The target is a bacterial DUF6794 domain-containing protein.

Target sequence: MVDWNYPRTVDQAVERLISDLSLKDRVYVANLAREDLYLIHISLRSHIGQELGLWSGNKDLIESCRVMSGSPELRADQCPAVILEALWKKLRETHTLREVENKGFRQCGQ

Starting antibody Fv, numbered sequentially along each chain: VH: QVQLVQSGAEVRKPGASVKVSCKASGDTLSNYEISWVRQAPGQGLEWMGGIYPITGTTNYAQAFQGRVTITANESTSTAYMELSSLRSEDTAIYYCARGEFIEEKDGYWGAGTLVTVSS VL: DIQMTQSPSTLSASIGDRVTITCRASEGISNYLAWYQQKPGKAPKLLIYKASRLQSGAPSRFSGSGSGTDFTLTISSLQPDDFATYYCQQLDSNPETFGGGTKLEIK

The predicted pose of the binder on its target:
């Protein structure tokens, strides 16, 4: 499926990716150690690039990646790593917040 | 094109263990999950658990926790499911299925392995 | 665990009929629902994923709809090859769970 409305910032891209992940996949990613991100990066790079329009000229998202990484010459093919790390970081933080705020999450407090 | 090849039929006595293999061919580079699903005669499908071979991460259904062990050998592209303390109600066809990470589907299935538990 | 309630359990229909099978989740699963076709002695075959996306190679007469808890598989014009058992599966959370199945029989 082609996404007709690509996100234009890393934060929007992360929100889009989270909305496209099942609960089990969000938990899987959130529980990866930082050193394990490279294990999934190679397989996810193409998916992230395609789904977010990085290969189709999404210049705004590329610029957002450059700003976030502090790398003004960052290429489109380097953006998936920036986005994946932002996604991972967000999921680790919101995993606990999702437990508190999401009534469908089974491990709500006792 | 991915093809999942399962080991052959097994016969076991109650109390024994069985180990079924599932070899993936055609692609070893994807971040995927191998799931095990069983189907008793005349019954529906029951998810047992799964593994992400690239990271070794496993998940088990509560009904099988403590009896099932799922492992993978990435170098041979093979996953294994071992079920211990077998009972007659474990007689079933055991399928492996492969789902791509993020795709949220089990698009590739093995042909199944019949495990018969009888005295 | 998320329970998947599938109905009807058996459906009799004629070639050319429009057929609808439903699946209800005990909790919201967004669109993380798949539909499978299974013929006797064969592994399940994926038809629909993410509630409404047609799997490559599946006939276009199959369509899926729904989100949240209520989902529908539709066959627009039943063909002889479509007589089989159909299962829904939620893939939102572990353990993944299947509906009880719908056996589609010739009338």
């Amino acid at each position: 499926m082609v996404d007709w409305n690509y996100p234009r910032t890393v934060d929007q891209a992360v929100e889009r990716l989270i909305s496209d992940l099942s609960l089990k996949d969000r938990v899987y990613v959130a529980n990866l150690a930082r050193e394990d991100l490279y294990l999934i990066h190679i397989s996810l790079r193409s998916h992230i690039g395609q789904e977010l329009g990085l290969w189709s000229g999404n210049k705004d998202l590329i610029e957002s990646c450059r700003v976030m990484s502090g790398s003004p010459e960052l290429r489109a093919d380097q953006c998936p790593a920036v986005i994946l790390e932002a996604l991972w970081k967000k999921l680790r933080e919101t995993h606990t917040l999702r437990e508190v705020e999401n009534k469908g999450f089974r491990q709500c407090g006792q | 094109q991915v093809q999942l090849v399962q080991s052959g039929a097994e016969v076991r006595k109650p109390g024994a263990s069985v180990k079924v293999s599932c070899k993936a061919s055609g692609d070893t580079l994807s971040n995927y999950e191998i799931s095990w699903v069983r189907q008793a005669p005349g019954q529906g499908l029951e998810w047992m658990g799964g593994i992400y071979p690239i990271t070794g991460t496993t998940n088990y259904a509560q009904a099988f926790q403590g009896r099932v062990t799922i492992t993978a050998n990435e170098s041979t592209s093979t996953a294994y499911m071992e079920l211990s303390s077998l009972r007659s109600e474990d007689t079933a066809i055991y399928y492996c299925a492969r789902g791509e990470f993020i795709e949220e589907k089990d698009g590739y299935w093995g042909a199944g392995t019949l495990v018969t538990v009888s005295s | 665990d998320i329970q998947m309630t599938q109905s009807p359990s058996t459906l009799s229909a004629s070639i050319g009929d429009r057929v609808t099978i439903t699946c209800r989740a005990s909790e919201g699963i967004s669109n993380y629902l798949a539909w499978y076709q299974q013929k006797p002695g064969k592994a399940p075959k994926l038809l629909i994923y993410k509630a409404s996306r047609l799997q490559s190679g599946a006939p276009s007469r199959f369509s899926g709809s729904g989100s949240g808890t209520d989902f529908t598989l539709t066959i627009s014009s039943l063909q002889p090859d479509d007589f089989a058992t159909y299962y829904c599966q939620q893939l939102d959370s572990n353990p993944e769970t299947f509906g009880g199945g719908t056996k589609l029989e010739i009338k």

Every structure and binding verdict here comes from computation rather than experiment.

Here is the call for heavy-chain Y52→N / light-chain D92→W: predicted binding is sharply down. In the starting design, heavy-chain Y52 hydrogen-bonds to target D25 and rests against target Y28, while light-chain D92 hydrogen-bonds to the backbone of target L23 and K24. The variant cannot be placed reliably on the target, so the lost ring and the added bulk are both suspects. The starting sequence remains the working design.

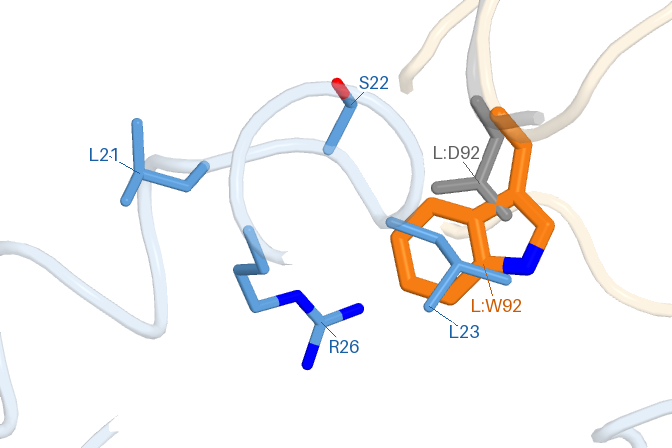
Light-chain D92→W laid onto the earlier pose beside target L21, S22, L23 and R26, with the old side chain gray, the new one orange and the target blue. Only one of the repeated predictions is pictured each time, with dashes for its possible hydrogen bonds; the description keeps to bonds found in a majority of the models.

For light-chain E27→R / Y32→S, the predicted consequence for complex formation is no real difference. Position 27 has no lasting contact either way. Light-chain Y32 lies along target D20, L21 and S22 and bonds to the backbone there, whereas serine only grazes S22. New backbone hydrogen bonds, from light-chain K50 to target D20 and heavy-chain E104 to target S22, may compensate. Neither swap is kept.

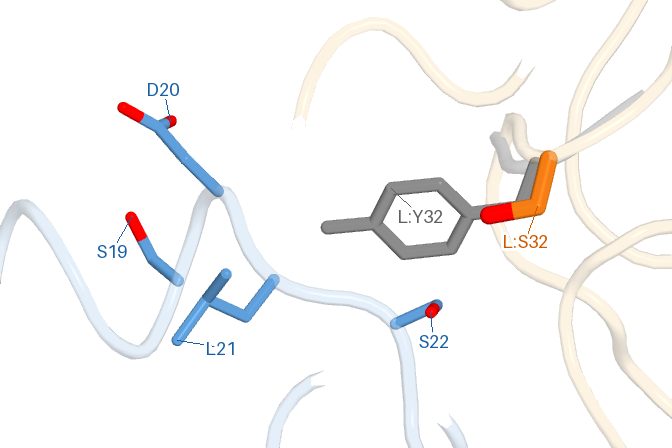
Light-chain Y32→S with target S19, D20, L21 and S22.

With heavy-chain F101→V / light-chain K50→R, modelled binding is essentially unaffected. F101, in CDR-H3, covers target D25, Y28, V29 and L44, a largely hydrophobic patch. Valine reaches only Y28, but it is still nonpolar, and the pose shifts to bring heavy-chain I102 against target D25. Light-chain position 50 just brushes target D20 with either side chain. The working design stands.

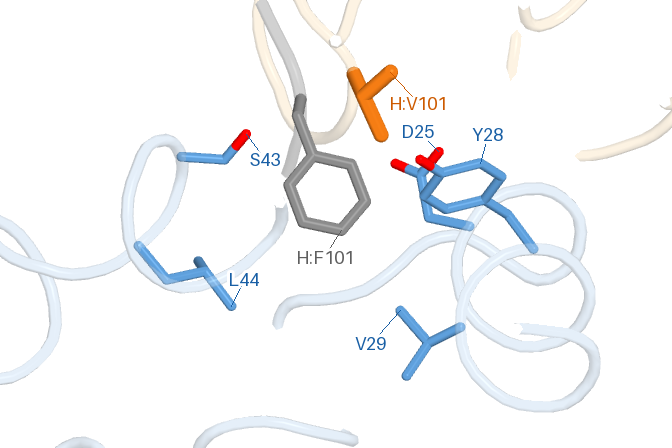
Heavy-chain F101→V with target D25, Y28, V29, S43 and L44.

The computed verdict on heavy-chain T57→R / I102→H is favorable. Position 57, in CDR-H2, trades contact with target Y28 for target N31. Histidine at 102 retains the isoleucine's contacts with target L21, L44 and H47 and its backbone hydrogen bond to D25. As the pose adjusts, heavy-chain N31 meets target Y28 and heavy-chain F101 extends to target S43, so the benefit may lie in better overall seating. Both swaps enter the working design.

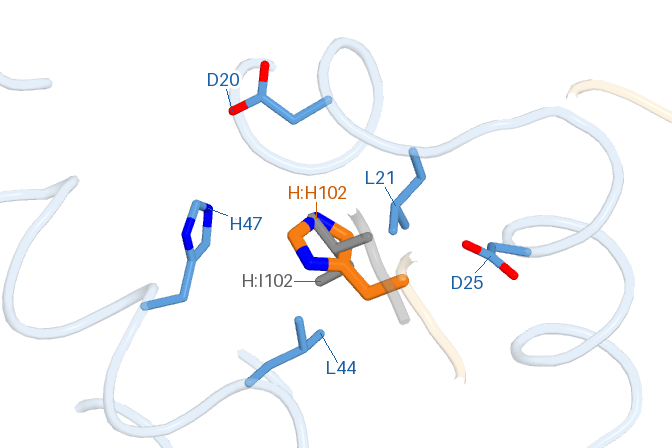
Heavy-chain I102→H with target D20, L21, D25, L44 and H47.

From what the model says, heavy-chain Y52→S / F101→W likely diminishes binding severely. F101 by now touches target D25, Y28, V29, I40, S43 and L44, and Y52 leans on Y28. No dependable pose emerges for the variant. Tryptophan may be too large for its site, or serine too small to support Y28, and the pair is dropped.

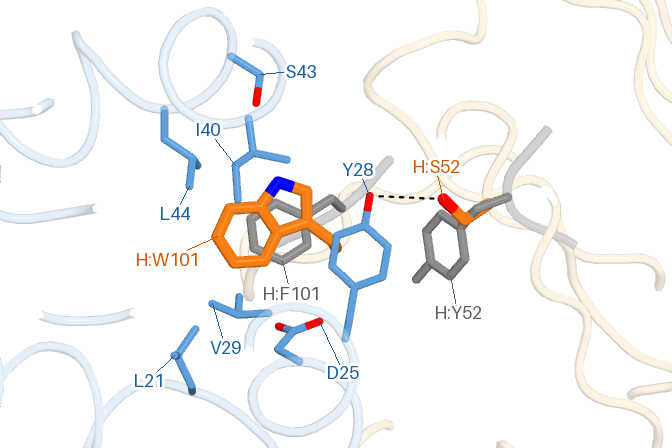
Heavy-chain F101→W and Y52→S with target L21, D25, Y28, V29, I40, S43 and L44.

The binder bearing heavy-chain I54→Y / F101→R is expected to stick far worse than the working design. I54, in CDR-H2, normally makes a hydrophobic contact with target L39, but the variant has no trustworthy pose to inspect. Burying arginine's charge among target V29, I40 and L44 is plausibly costly, though the bulkier residue at 54 could contribute. Both swaps are discarded.

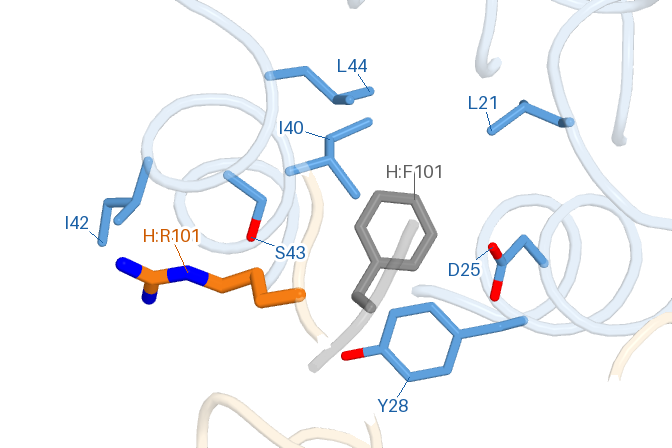
Heavy-chain F101→R laid onto the earlier pose with target L21, D25, Y28, I40, I42, S43 and L44.

For heavy-chain R57→Y / light-chain Y32→F, the model calls binding up. Tyrosine at 57 touches both target Y28 and N31, where arginine reaches only N31. Phenylalanine at light-chain 32 gives up the hydroxyl and its backbone hydrogen bonds but stays against target L21 and S22. The pose shifts, bringing heavy-chain T55 to target D36 and taking heavy-chain H102 off target H47. Extra packing around Y28 is a plausible explanation, although the swaps are not separated. Both are carried forward.

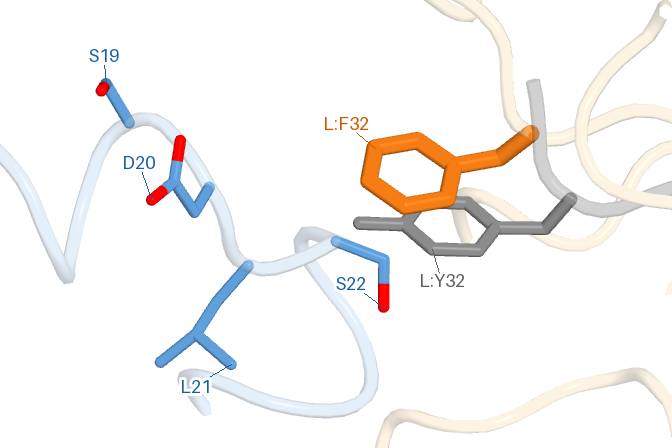
Light-chain Y32→F with target S19, D20, L21 and S22.

Heavy-chain F101→H / light-chain E96→D brings a large predicted loss in complex formation. Aspartate at 96, in CDR-L3, preserves the glutamate's packing and salt bridge with target K24. Histidine at 101, however, holds none of the phenylalanine's contacts, and heavy-chain N31 stops packing against target Y28. This suggests that a polar ring suits the hydrophobic patch poorly. The working design is unchanged.

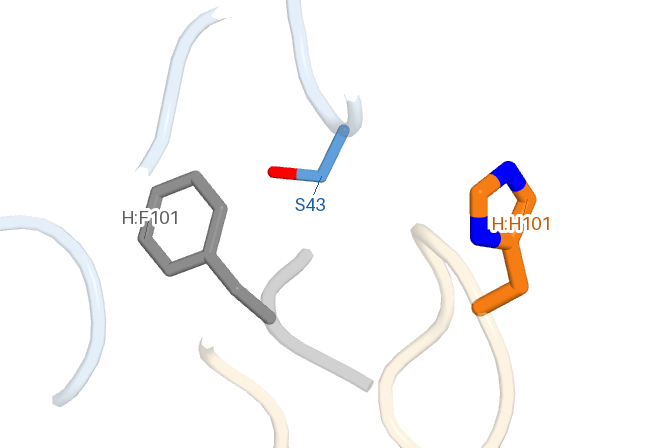
Heavy-chain F101→H near target S43, with the old binder laid onto the new pose.

When heavy-chain N31→D / F101→Y is examined, computed binding is greatly diminished. Aspartate at 31, in CDR-H1, keeps the hydrogen bond to target Y28 and the packing with Y28 and L39. Tyrosine at 101 keeps target D25, I40 and L44 but loses Y28, V29 and S43. Its hydroxyl may be hard to accommodate, though the new charge at 31 cannot be excluded. Contacts gained elsewhere do not rescue the variant, and it is set aside.

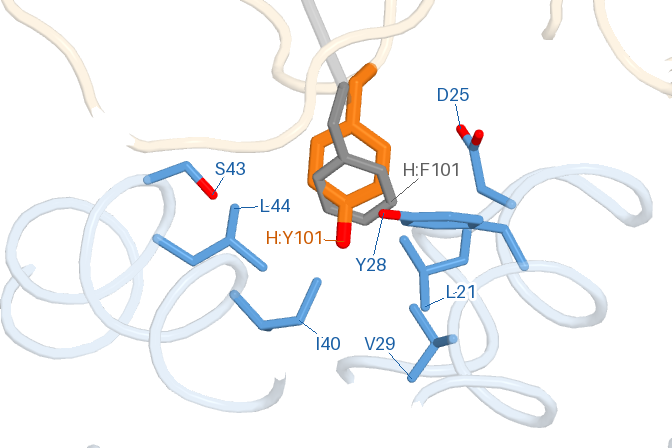
Heavy-chain F101→Y with target L21, D25, Y28, V29, I40, S43 and L44.

The prediction for heavy-chain H102→L / light-chain F32→H is unfavorable. Leucine at 102 touches target S43 and L44, giving up L21 and the backbone hydrogen bond to D25. Histidine at light-chain 32 keeps target S22 but also releases L21. In the shifted pose, light-chain D92 and S93 each lose a contact with target L23. A looser hold on this target loop probably matters, and neither swap is adopted.

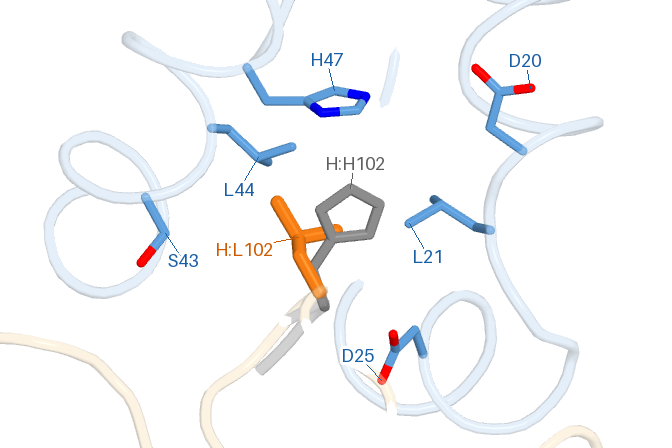
Heavy-chain H102→L with target D20, L21, D25, S43, L44 and H47.

According to the model, heavy-chain G56→L / D106→N likely enhances binding. Neither position, in CDR-H2 and CDR-H3 respectively, touches the target consistently before or after, so the contacts do not explain the result. An effect on loop shape or overall charge is possible but speculative. Both swaps join the working design.

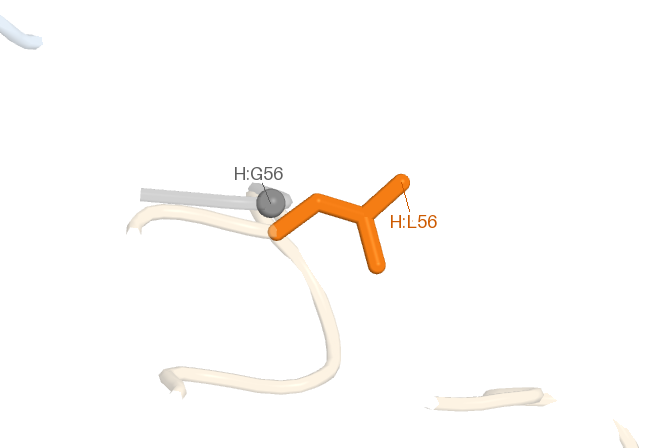
Heavy-chain G56→L, with no target residue near enough to draw.

The binder with heavy-chain E104→V / light-chain D92→L is predicted to hold the target much less well than the working design. E104 hydrogen-bonds to target S22 and forms a salt bridge with K24, despite lying near the like-charged D25. Valine merely grazes D25. Leucine at 92 keeps the backbone-to-backbone bonds with target L23 and K24 and packs against S22 and L23, but loses the additional hydrogen bond to the L23 backbone. The pose moves, and greasy side chains seem a poor exchange for polar ones here. The pair is dropped.

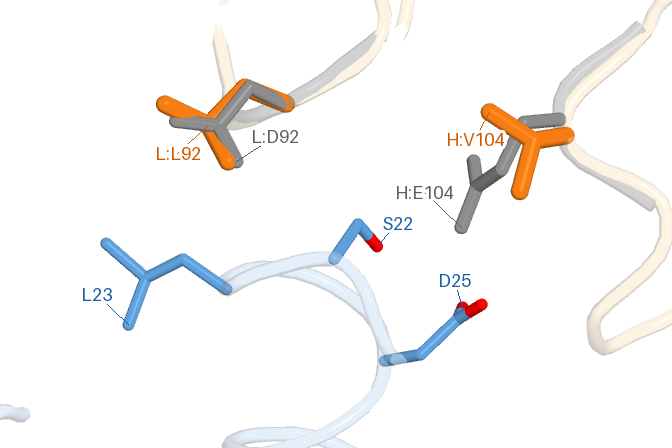
Light-chain D92→L and heavy-chain E104→V with target S22, L23 and D25, the old binder laid onto the new pose.

For heavy-chain T55→V / light-chain F32→Y, predicted binding is flat. Valine replaces threonine's hydrogen bond to target Y28 with packing against target Y28 and L32, while staying on D36. The restored tyrosine regains a hydrogen bond to the backbone of target D20. That reversal hints that removing the hydroxyl was not the main source of the earlier gain, though the second swap clouds the comparison. The working design stays.

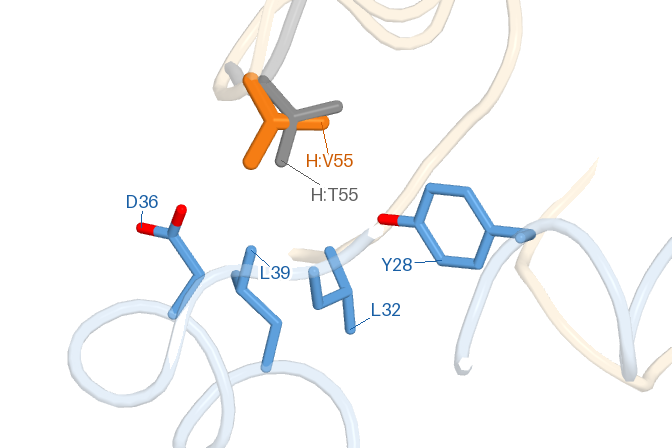
Heavy-chain T55→V with target Y28, L32, D36 and L39, the old binder laid onto the new pose.

The modelled consequence of heavy-chain F101→R / light-chain F32→L is a steep loss of binding. The swaps remove one ring from the patch around target V29, I40 and L44 and another from target L21 and S22, and no reliable pose results. Arginine at 101 has now fared badly with two different partners, which strengthens the suspicion against it. Neither swap is retained.

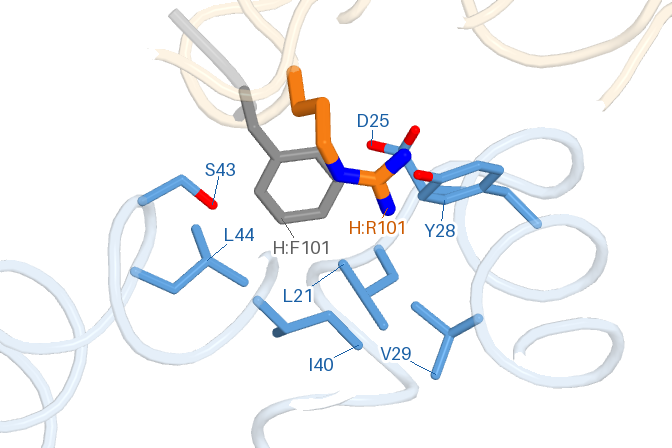
Heavy-chain F101→R with target L21, D25, Y28, V29, I40, S43 and L44.

With heavy-chain N31→V / F101→H, expected binding is strongly reduced. Histidine again finds no stable contact. Valine at 31 loses the hydrogen bond and packing with target Y28, lying against target L39, I42 and S43 instead. The pose shifts and heavy-chain E104 lets go of target S22 and K24. New salt bridges, from heavy-chain E33 to target K24 and heavy-chain K105 to target D25, apparently cannot make up for this, and the variant is discarded.

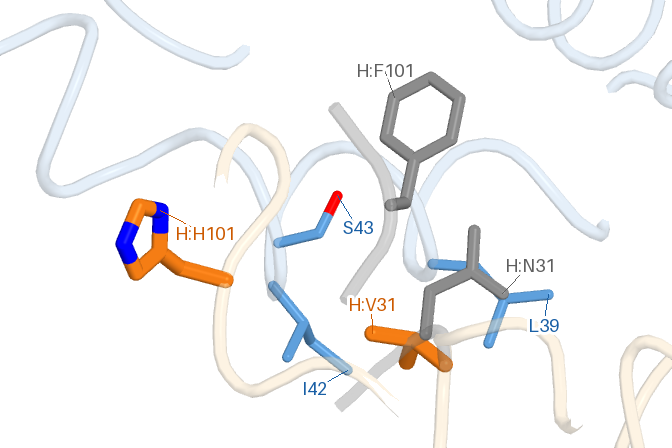
Heavy-chain F101→H and N31→V with target L39, I42 and S43, the old binder laid onto the new pose.

The computed call on heavy-chain E104→D / light-chain D92→E is neutral. The shorter acid at 104 loses its bonds to target S22 and K24 and remains near D25. Glutamate at 92 preserves the hydrogen bonds to target L23 and K24, and light-chain L91 gains contact with K24. The E104 bonds thus look dispensable, which shifts some suspicion for the E104→V / D92→L result toward position 92. The swaps are not taken up.

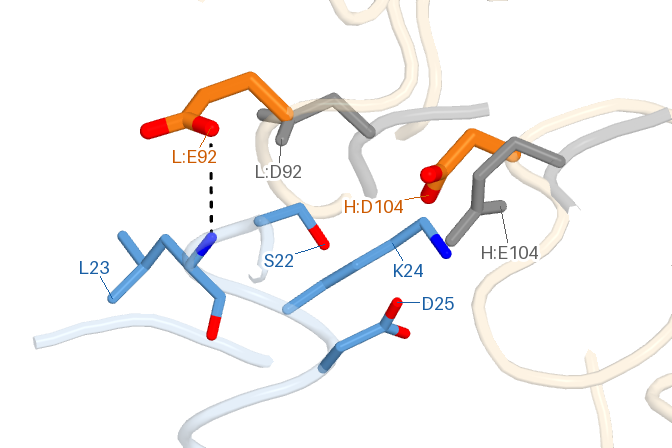
Light-chain D92→E and heavy-chain E104→D with target S22, L23, K24 and D25.

The model suggests that heavy-chain Y57→L / light-chain D92→Q likely has little effect on binding. Leucine covers target Y28 and N31 as tyrosine does, and heavy-chain T55 picks up target L32. Glutamine keeps the aspartate's hydrogen bonds to target L23 and K24. Position 57 therefore seems not to require a ring, nor position 92 a charge. The working design is retained.

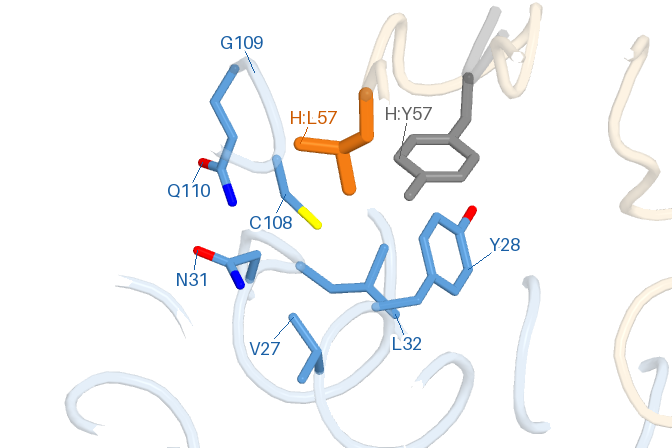
Heavy-chain Y57→L with target V27, Y28, N31, L32, C108, G109 and Q110.

The best design overall carries heavy-chain G56→L / T57→Y / I102→H / D106→N and light-chain Y32→F. It has a confidently modelled interface and is predicted to bind far better than the start.

Final sequence: VH: QVQLVQSGAEVRKPGASVKVSCKASGDTLSNYEISWVRQAPGQGLEWMGGIYPITLYTNYAQAFQGRVTITANESTSTAYMELSSLRSEDTAIYYCARGEFHEEKNGYWGAGTLVTVSS VL: DIQMTQSPSTLSASIGDRVTITCRASEGISNFLAWYQQKPGKAPKLLIYKASRLQSGAPSRFSGSGSGTDFTLTISSLQPDDFATYYCQQLDSNPETFGGGTKLEIK

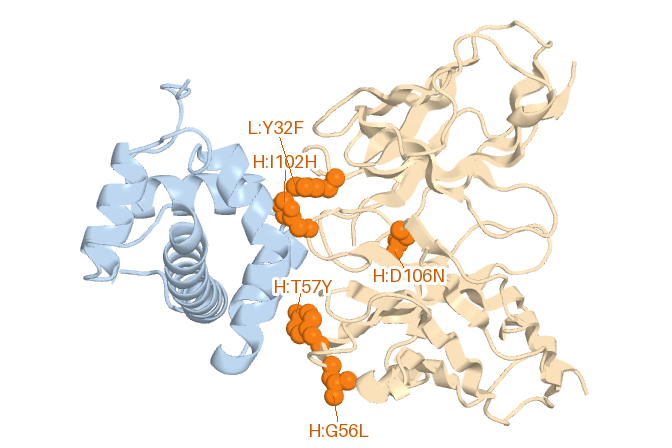
The final complex, with the target pale blue, the binder pale orange and side chains that differ from the start as orange spheres.

The predictions favor, above all, a nonpolar side chain of suitable size at heavy-chain 101, facing target Y28, V29, I40 and L44. Phenylalanine covers this patch, and valine is tolerated in the starting background. Every variant with arginine, histidine, tyrosine or tryptophan there does far worse, although each carries a second swap. Target Y28 is best kept surrounded by heavy-chain N31, Y52, T55 and a tyrosine or leucine at 57, with I54 on target L39. Variants that shrink Y52 to a small polar residue lose their pose.

Along target L21 to K24, the predictions favor heavy-chain H102 reaching L21 and L44, and phenylalanine or tyrosine at light-chain 32, though serine is tolerated early on. Light-chain 92 suits a polar side chain able to bond to the target backbone, such as aspartate, glutamate or glutamine, while leucine and tryptophan appear only in much poorer variants. Heavy-chain L56 and N106 are worth keeping together despite making no steady contact. Avoid giving up the hydrophobic core for salt bridges, since new ones to target K24 repeatedly appear in variants predicted to bind worse.